The binder, a nanobody, covered a patch of helix, strand and loop on the chi subunit of bacterial DNA polymerase III, where exposed hydrophobic side chains lay among charged ones. Target and binder were modeled together, so every structure and binding outcome here is a prediction rather than a measurement.

Target (chi): MLEAKFIASGSSFEEALKFSCRLTAKLLLGEGSFKRSKKVDIYCDNLKHAEKLDKLLWEIPKEVLLPHQLAHKQDIDEPIRIGYPGTKFSNKSDSLINISPEMPNSLDDYETYYQLVIMDGAELREKAAITWSQCKKVGLTPEFLDQI

Starting binder: QVQLVESGGGSVQAGGSLRLSCAASGNEVHWALFGWFRQGPGKEREGVASIKIVSSRQYYTDSVKGRFTISQDNAKNTIYLQMNSLKPEDTAMYFCAGQILDDKDDIFDAYKSYWGRGTQVTVSS

This is the structural model for those sequences.
Amino acid sequence: MLEAKFIASGSSFEEALKFSCRLTAKLLLGEGSFKRSKKVDIYCDNLKHAEKLDKLLWEIPKEVLLPHQLAHKQDIDEPIRIGYPGTKFSNKSDSLINISPEMPNSLDDYETYYQLVIMDGAELREKAAITWSQCKKVGLTPEFLDQI
Amino acid sequence: QVQLVESGGGSVQAGGSLRLSCAASGNEVHWALFGWFRQGPGKEREGVASIKIVSSRQYYTDSVKGRFTISQDNAKNTIYLQMNSLKPEDTAMYFCAGQILDDKDDIFDAYKSYWGRGTQVTVSS
């Protein structure tokens, strides 16, 4: 049964990218209220953000070494995979972190779906509300998480 | 039992060079990633350089780019950090860390980081 969770992730895409690094570590460690994941996919809204995230995962968090790969190459089964429009993951994962404001085309390969919400500008807030409604239309019960 | 043991630390004058070694040992583990970290006096630990074992892709923090080189010797199961043009700011305890990526009995265990005890590097002006 797929769970859908929406999380406020800051006021910019840059803040959301850094937030996704911290969330990924918490998911892999099973910290706080998060269900532990062995594999995490992170989906970005474009290649530029995906490349920035690839670099950030070497540095954030400072105390954890996070194995990861950008998906535009060979499909290696790494625990953290970074995607963007036009990429396709060939293997199952446990959790999806979606930084894109738009709902992913397919959620079939995940146990939990995390929609990051960027709290800047009316456009991004409207896209988050649309994605929330789309989740309900496909039979999901989205939950808003107050904190990480 | 998995172990990481650093060596090669010491004292050197500014502008000098040192090479750190990290020997990895243990039963049938598949290392995915190694990193060098450092902690200076009164500072938090920071990442210095990392290397993916299969692809050999390397990362360096900005303060060491062009001066430090991470490398691997698969025959010896050893990772090196060549440190050139050393500065007093490079004075720190240097730690080797490793992550397992592909464990067939446990598909992945991300919180299973292995750390060495560290080796001291002191750079005098």

Numbering is sequential along each chain, not by an antibody scheme. Each mutation was made in the incumbent, the best binder so far.

## Mutant 1: position 57

The p.Arg57Tyr mutation replaced a CDR2 arginine that had no lasting contact with chi. Predicted binding went up, and the mutant became the incumbent. The tyrosine packed against chi Trp58, and binder Trp115 reached chi Glu63. A ring probably offered the exposed indole a better partner than a flexible, charged chain.

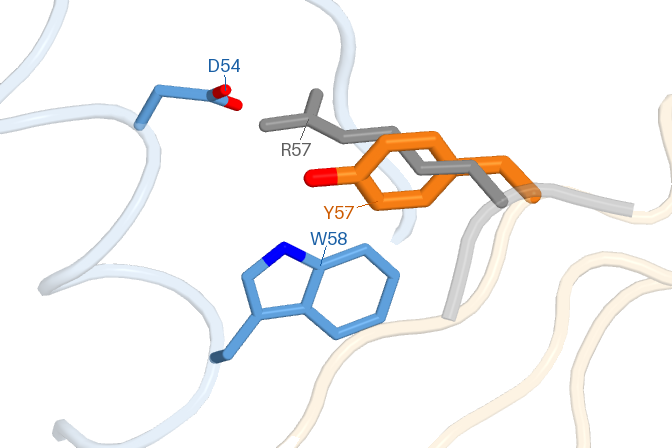
Close-up of p.Arg57Tyr with chi Asp54 and Trp58, showing the old side chain in gray, the new in orange and target residues in blue. The close-ups each come from a single predicted structure, whose polar contacts are dashed; some don't hold up in repeat predictions, and the text doesn't count them.

## Mutant 2: position 106

In CDR3, p.Asp106Ser removed an aspartate that did not steadily touch the target. Set against the incumbent, the mutant was indistinguishable in modeled binding and was not kept. Serine also stayed clear of chi, which may explain the indifference, although binder Tyr111 lost contact with chi Leu28.

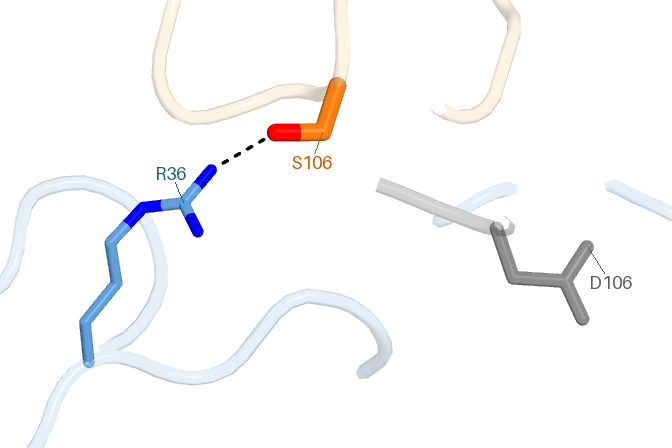
The p.Asp106Ser site near chi Arg36, with the old binder laid onto the new pose.

## Mutant 3: position 99

Before p.Gln99Ile, the CDR3 glutamine lay against chi Leu65 and Pro67 and hydrogen-bonded to the Leu65 backbone. Introducing isoleucine raised predicted binding greatly, and it was carried forward. It kept both packing contacts, while binder Tyr111 gained a bond to the Leu65 backbone and packed on Pro67. A nonpolar side chain likely suited this hydrophobic loop better, with the tyrosine supplying the polar partner.

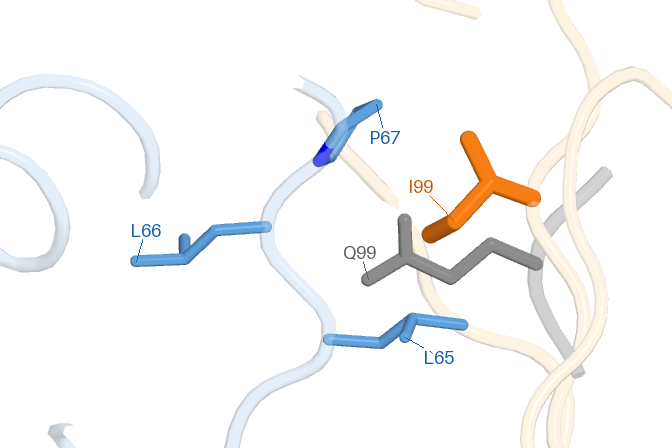
The p.Gln99Ile site with chi Leu65, Leu66 and Pro67.

## Mutant 4: position 111

The p.Tyr111Arg mutation changed that CDR3 tyrosine, which touched chi Leu28, Leu29, Leu66 and Pro67 besides bonding to the Leu65 backbone. The mutant looked like a worse binder in the model and was dropped. Arginine lay against chi Leu29 and Arg36, bringing like charges together. Binder Phe108 picked up chi Leu28 and Pro67, and binder Ala110 reached Leu28, but these gains apparently could not offset the repulsion and the lost ring and hydrogen bond.

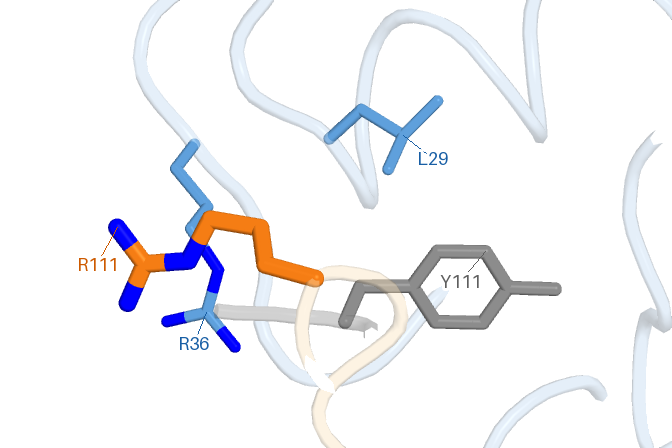
The p.Tyr111Arg site with chi Leu29 and Arg36, the old binder laid onto the new pose.

## Mutant 5: position 97

With p.Ala97Ser, a hydroxyl was added to a CDR3 residue that only grazed chi Leu65. The mutation was predicted to preserve affinity, and the incumbent stood. Serine was just as peripheral, and probably small enough to fit. Binder Phe37 gained contact with chi Glu63, while binder Ile99 lost chi Pro67.

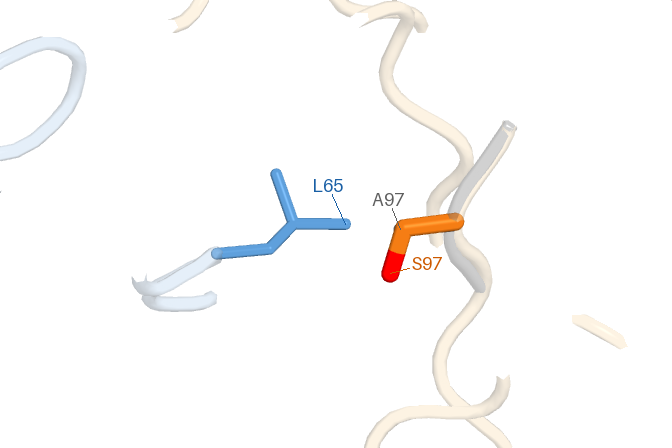
The p.Ala97Ser site beside chi Leu65.

## Mutant 6: position 33

The p.Leu33Phe mutation enlarged a CDR1 leucine nestled against chi Trp58, Leu65 and Pro67. Binding was expected to be much weaker, so leucine stayed. Phenylalanine kept Trp58 and Pro67 but lost Leu65, and binder Tyr111 came off Pro67. The rigid ring was probably the wrong size and shape for this space.

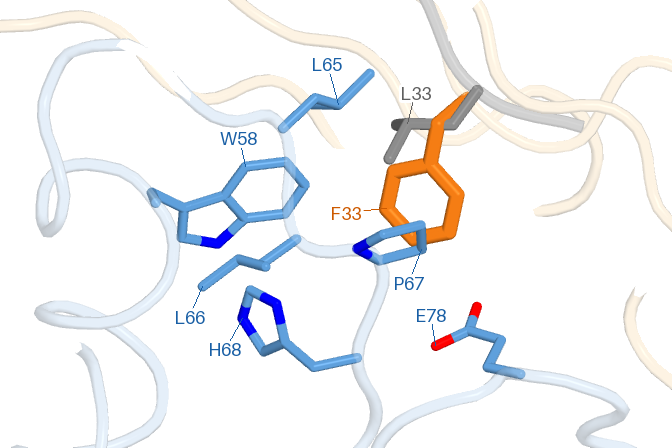
The p.Leu33Phe site among chi residues including Trp58, Leu65 and Pro67.

## Mutant 7: position 98

In p.Gly98Asn, a CDR3 glycine in slight contact with chi Leu65 acquired a side chain. Predicted binding fell sharply, and the mutation was discarded. Asparagine also merely brushed Leu65, so the contacts did not explain the fall. The binder may have needed glycine's small size or backbone freedom here.

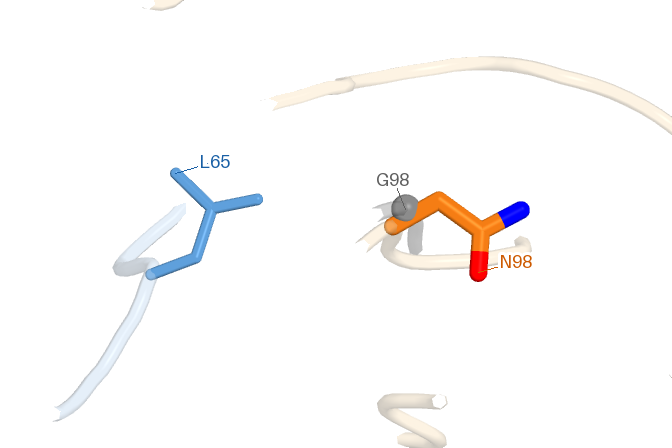
The p.Gly98Asn site beside chi Leu65.

## Mutant 8: position 113

The p.Ser113Gln mutation lengthened a CDR3 serine that had no stable hold on chi. Modeled binding proved superior, making this the new incumbent. Glutamine hydrogen-bonded to the backbone of chi Glu63 and Leu65 and packed on Val64 and Leu65. Binder Phe37 and Arg45 both met Glu63, the latter through a salt bridge, although binder Ile99 lost chi Pro67. The amide, able to donate and accept hydrogen bonds, seemed to reach backbone that serine could not.

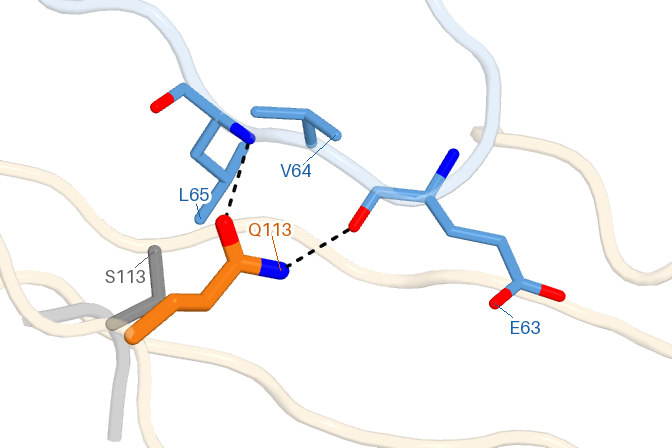
The p.Ser113Gln site with chi Glu63, Val64 and Leu65.

## Mutant 9: position 54

In CDR2, p.Val54Arg replaced a valine that stood clear of the target. Introducing arginine left predicted binding about the same, and it was not adopted. It too found no steady partner, presumably being too remote. Binder Lys65 came near the like-charged chi Lys55 without evident cost.

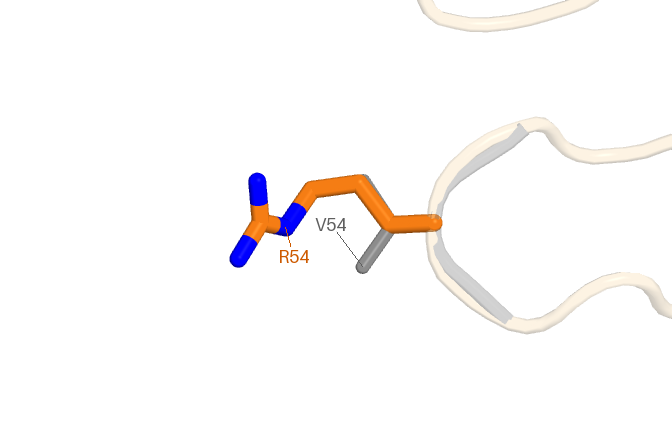
The p.Val54Arg site, with no target residue close enough to be drawn.

## Mutant 10: position 113

The p.Gln113Arg mutation replaced the glutamine that gripped chi's loop from Glu63 to Leu65. The mutant looked like a far worse binder in the prediction and was rejected. No reliable pose emerged, so its contacts were unknown. Arginine's greater length and inability to accept a side-chain hydrogen bond might have spoiled the backbone pairing.

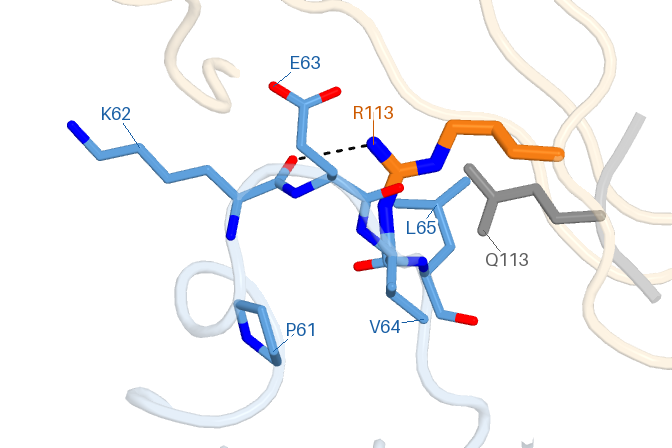
The p.Gln113Arg site with chi residues Pro61 through Leu65.

## Mutant 11: position 52

The CDR2 lysine changed by p.Lys52Asn packed on chi Trp58, hydrogen-bonded to Gln69 and the His68 backbone, and formed a salt bridge with Glu78. The mutation was predicted to lower affinity, and lysine was retained. Asparagine managed only a hydrogen bond to Glu78, probably lacking both the reach and the charge for this site.

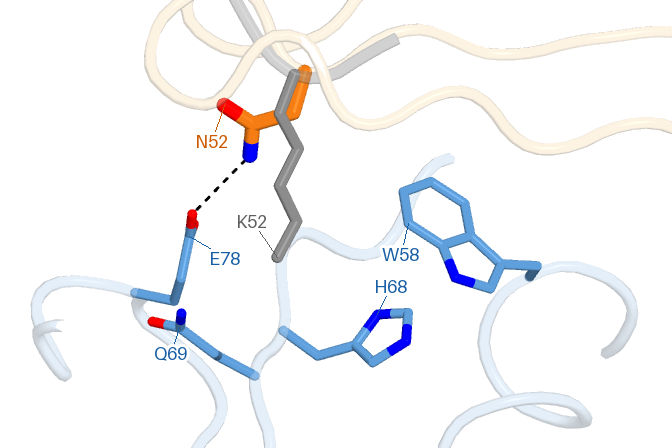
The p.Lys52Asn site with chi Trp58, His68, Gln69 and Glu78.

## Mutant 12: position 59

The p.Tyr59Phe mutation removed the hydroxyl from a CDR2 tyrosine that lay on chi's helix at Lys55, Trp58 and Glu59 and hydrogen-bonded to Glu59. Binding was expected to be no different, and the incumbent remained. Phenylalanine still packed on Trp58 and Glu59, and binder Asp106 touched chi Lys38. The hydrogen bond appeared dispensable.

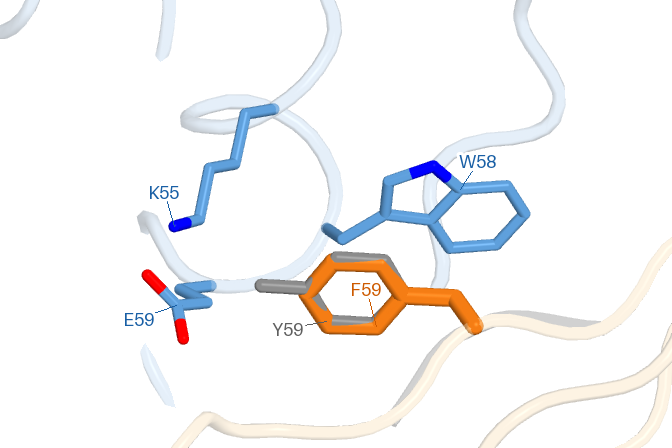
The p.Tyr59Phe site with chi Lys55, Trp58 and Glu59.

## Mutant 13: position 110

In CDR3, p.Ala110Trp enlarged an alanine resting on chi Arg36. Predicted binding stayed put, so the mutation was set aside. Tryptophan rested on chi Lys38 instead, suggesting that this edge had room for bulk but little reward for it.

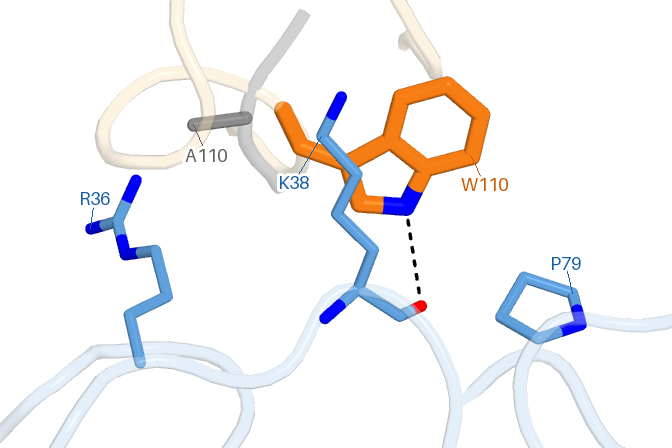
The p.Ala110Trp site with chi Arg36, Lys38 and Pro79.

## Mutant 14: position 59

The p.Tyr59Leu mutation put a branched aliphatic chain where tyrosine covered chi Lys55, Trp58 and Glu59. Against the incumbent, modeled binding was markedly inferior, and tyrosine stayed. Leucine reached only Trp58. Binder Leu33 and Lys52 both came off Trp58, and Lys52 lost its salt bridge to chi Glu78. The ring may therefore have helped seat its neighbors as well.

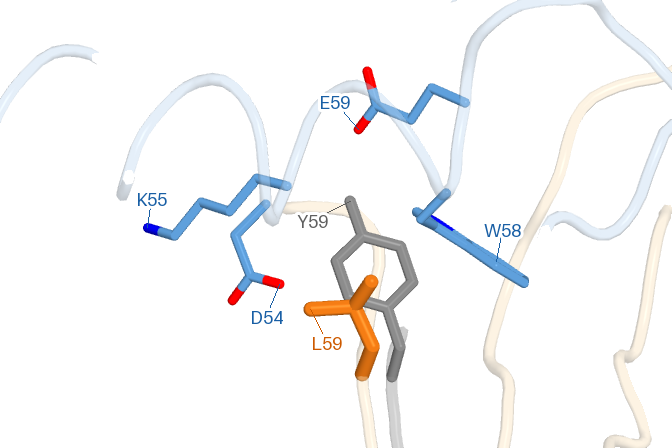
The p.Tyr59Leu site with chi Asp54, Lys55, Trp58 and Glu59.

## Mutant 15: position 57

With p.Tyr57Phe, the CDR2 tyrosine packed against chi Trp58 lost its hydroxyl. This left predicted binding intact, and the incumbent was unchanged. Phenylalanine made the same contact, implying that the ring accounted for tyrosine's advantage over arginine.

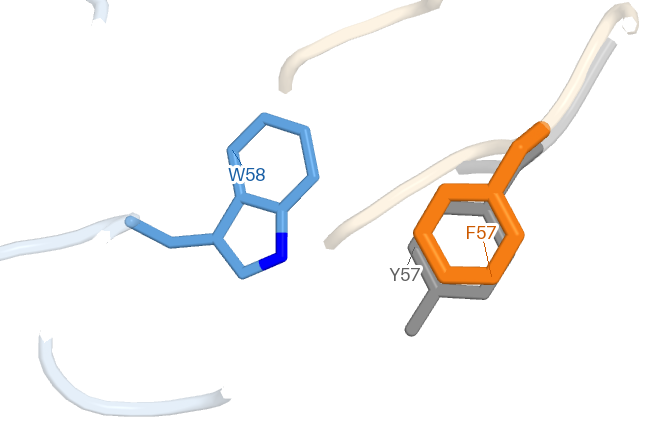
The p.Tyr57Phe site beside chi Trp58.

## Mutant 16: position 59

The p.Tyr59Met mutation substituted a flexible chain for the tyrosine spanning chi Lys55, Trp58 and Glu59. In the model the mutant looked like a worse binder, and it was dropped. Like leucine, methionine touched only Trp58, though its penalty was milder. Hydrophobicity alone seemed insufficient.

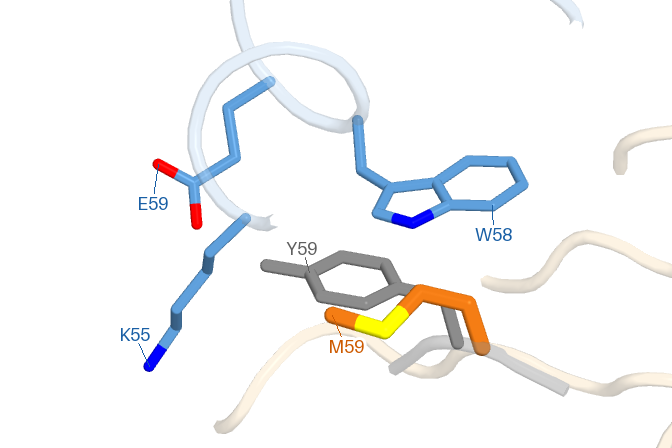
The p.Tyr59Met site with chi Lys55, Trp58 and Glu59.

## Mutant 17: position 35

In CDR1, p.Gly35Glu replaced a glycine that scarcely met chi Leu65. The mutation was computed to lower affinity and was not kept. Glutamate packed on Leu65, and the salt bridge between binder Arg45 and chi Glu63 disappeared. Pressing a carboxylate against a leucine probably cost more than the contact returned.

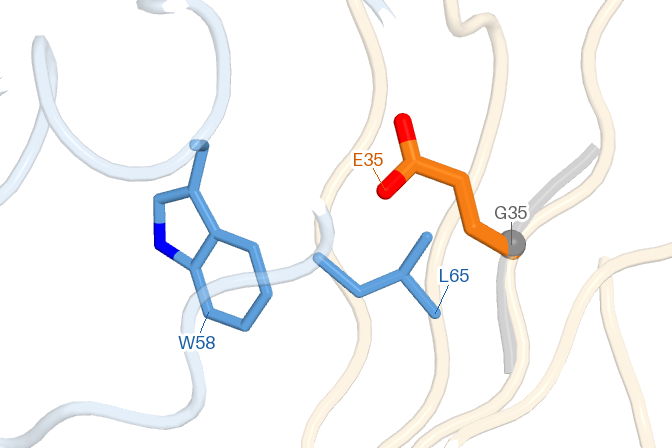
The p.Gly35Glu site with chi Trp58 and Leu65.

## Mutant 18: position 59

The p.Tyr59Trp mutation enlarged the ring lying over chi Lys55, Trp58 and Glu59. Binding was expected to be about the same, so tyrosine remained. Tryptophan packed on Trp58 and Glu59, while binder Glu44 touched chi Lys62 and binder Arg45 lost its salt bridge to chi Glu63. Every aromatic tried here covered both Trp58 and Glu59, which likely separated them from leucine and methionine.

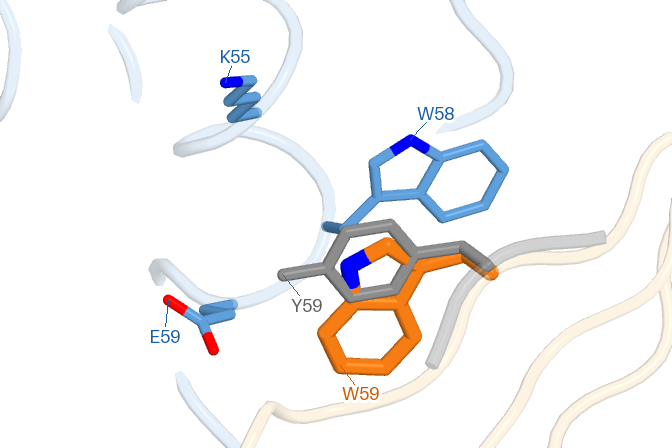
The p.Tyr59Trp site with chi Lys55, Trp58 and Glu59.

## What chi wanted from a binder

The best design carried p.Arg57Tyr, p.Gln99Ile and p.Ser113Gln. It was predicted to bind far better than the starting binder, with a confidently modeled interface.

Final binder: QVQLVESGGGSVQAGGSLRLSCAASGNEVHWALFGWFRQGPGKEREGVASIKIVSSYQYYTDSVKGRFTISQDNAKNTIYLQMNSLKPEDTAMYFCAGIILDDKDDIFDAYKQYWGRGTQVTVSS

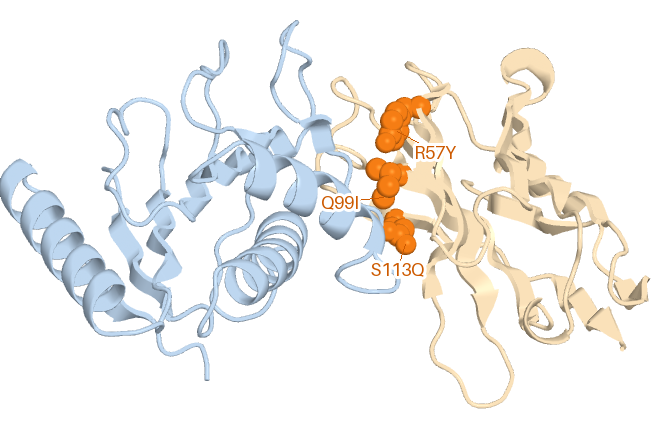
The whole final complex, with chi in pale blue, the binder in pale orange and the side chains that differ from the start as orange spheres.

The predictions favored a hydrophobic core around chi Trp58, Leu65 and Pro67. On the binder, that meant aromatic rings at 57 and 59 against Trp58, with hydroxyls optional, leucine at 33 and isoleucine at 99. They also favored polar groups placed to meet chi's loop backbone, supplied by binder Gln113 and Tyr111, the latter also covering chi Leu28, Leu29 and Pro67. A long, positive binder Lys52 suited chi His68, Gln69 and Glu78. Salt bridges from binder Glu44, Arg45, Asp62 and Asp109 to chi Lys62, Glu63, Lys55 and Lys38, respectively, lined the rim, but those positions were never mutated.

The mutations tried at binder positions 54, 97, 106 and 110 made little predicted difference. The models argued against phenylalanine at 33, aliphatic chains at 59, asparagine at 52, arginine at 111 or 113, and bulky polar replacements for the glycines at 35 and 98 beside chi Leu65.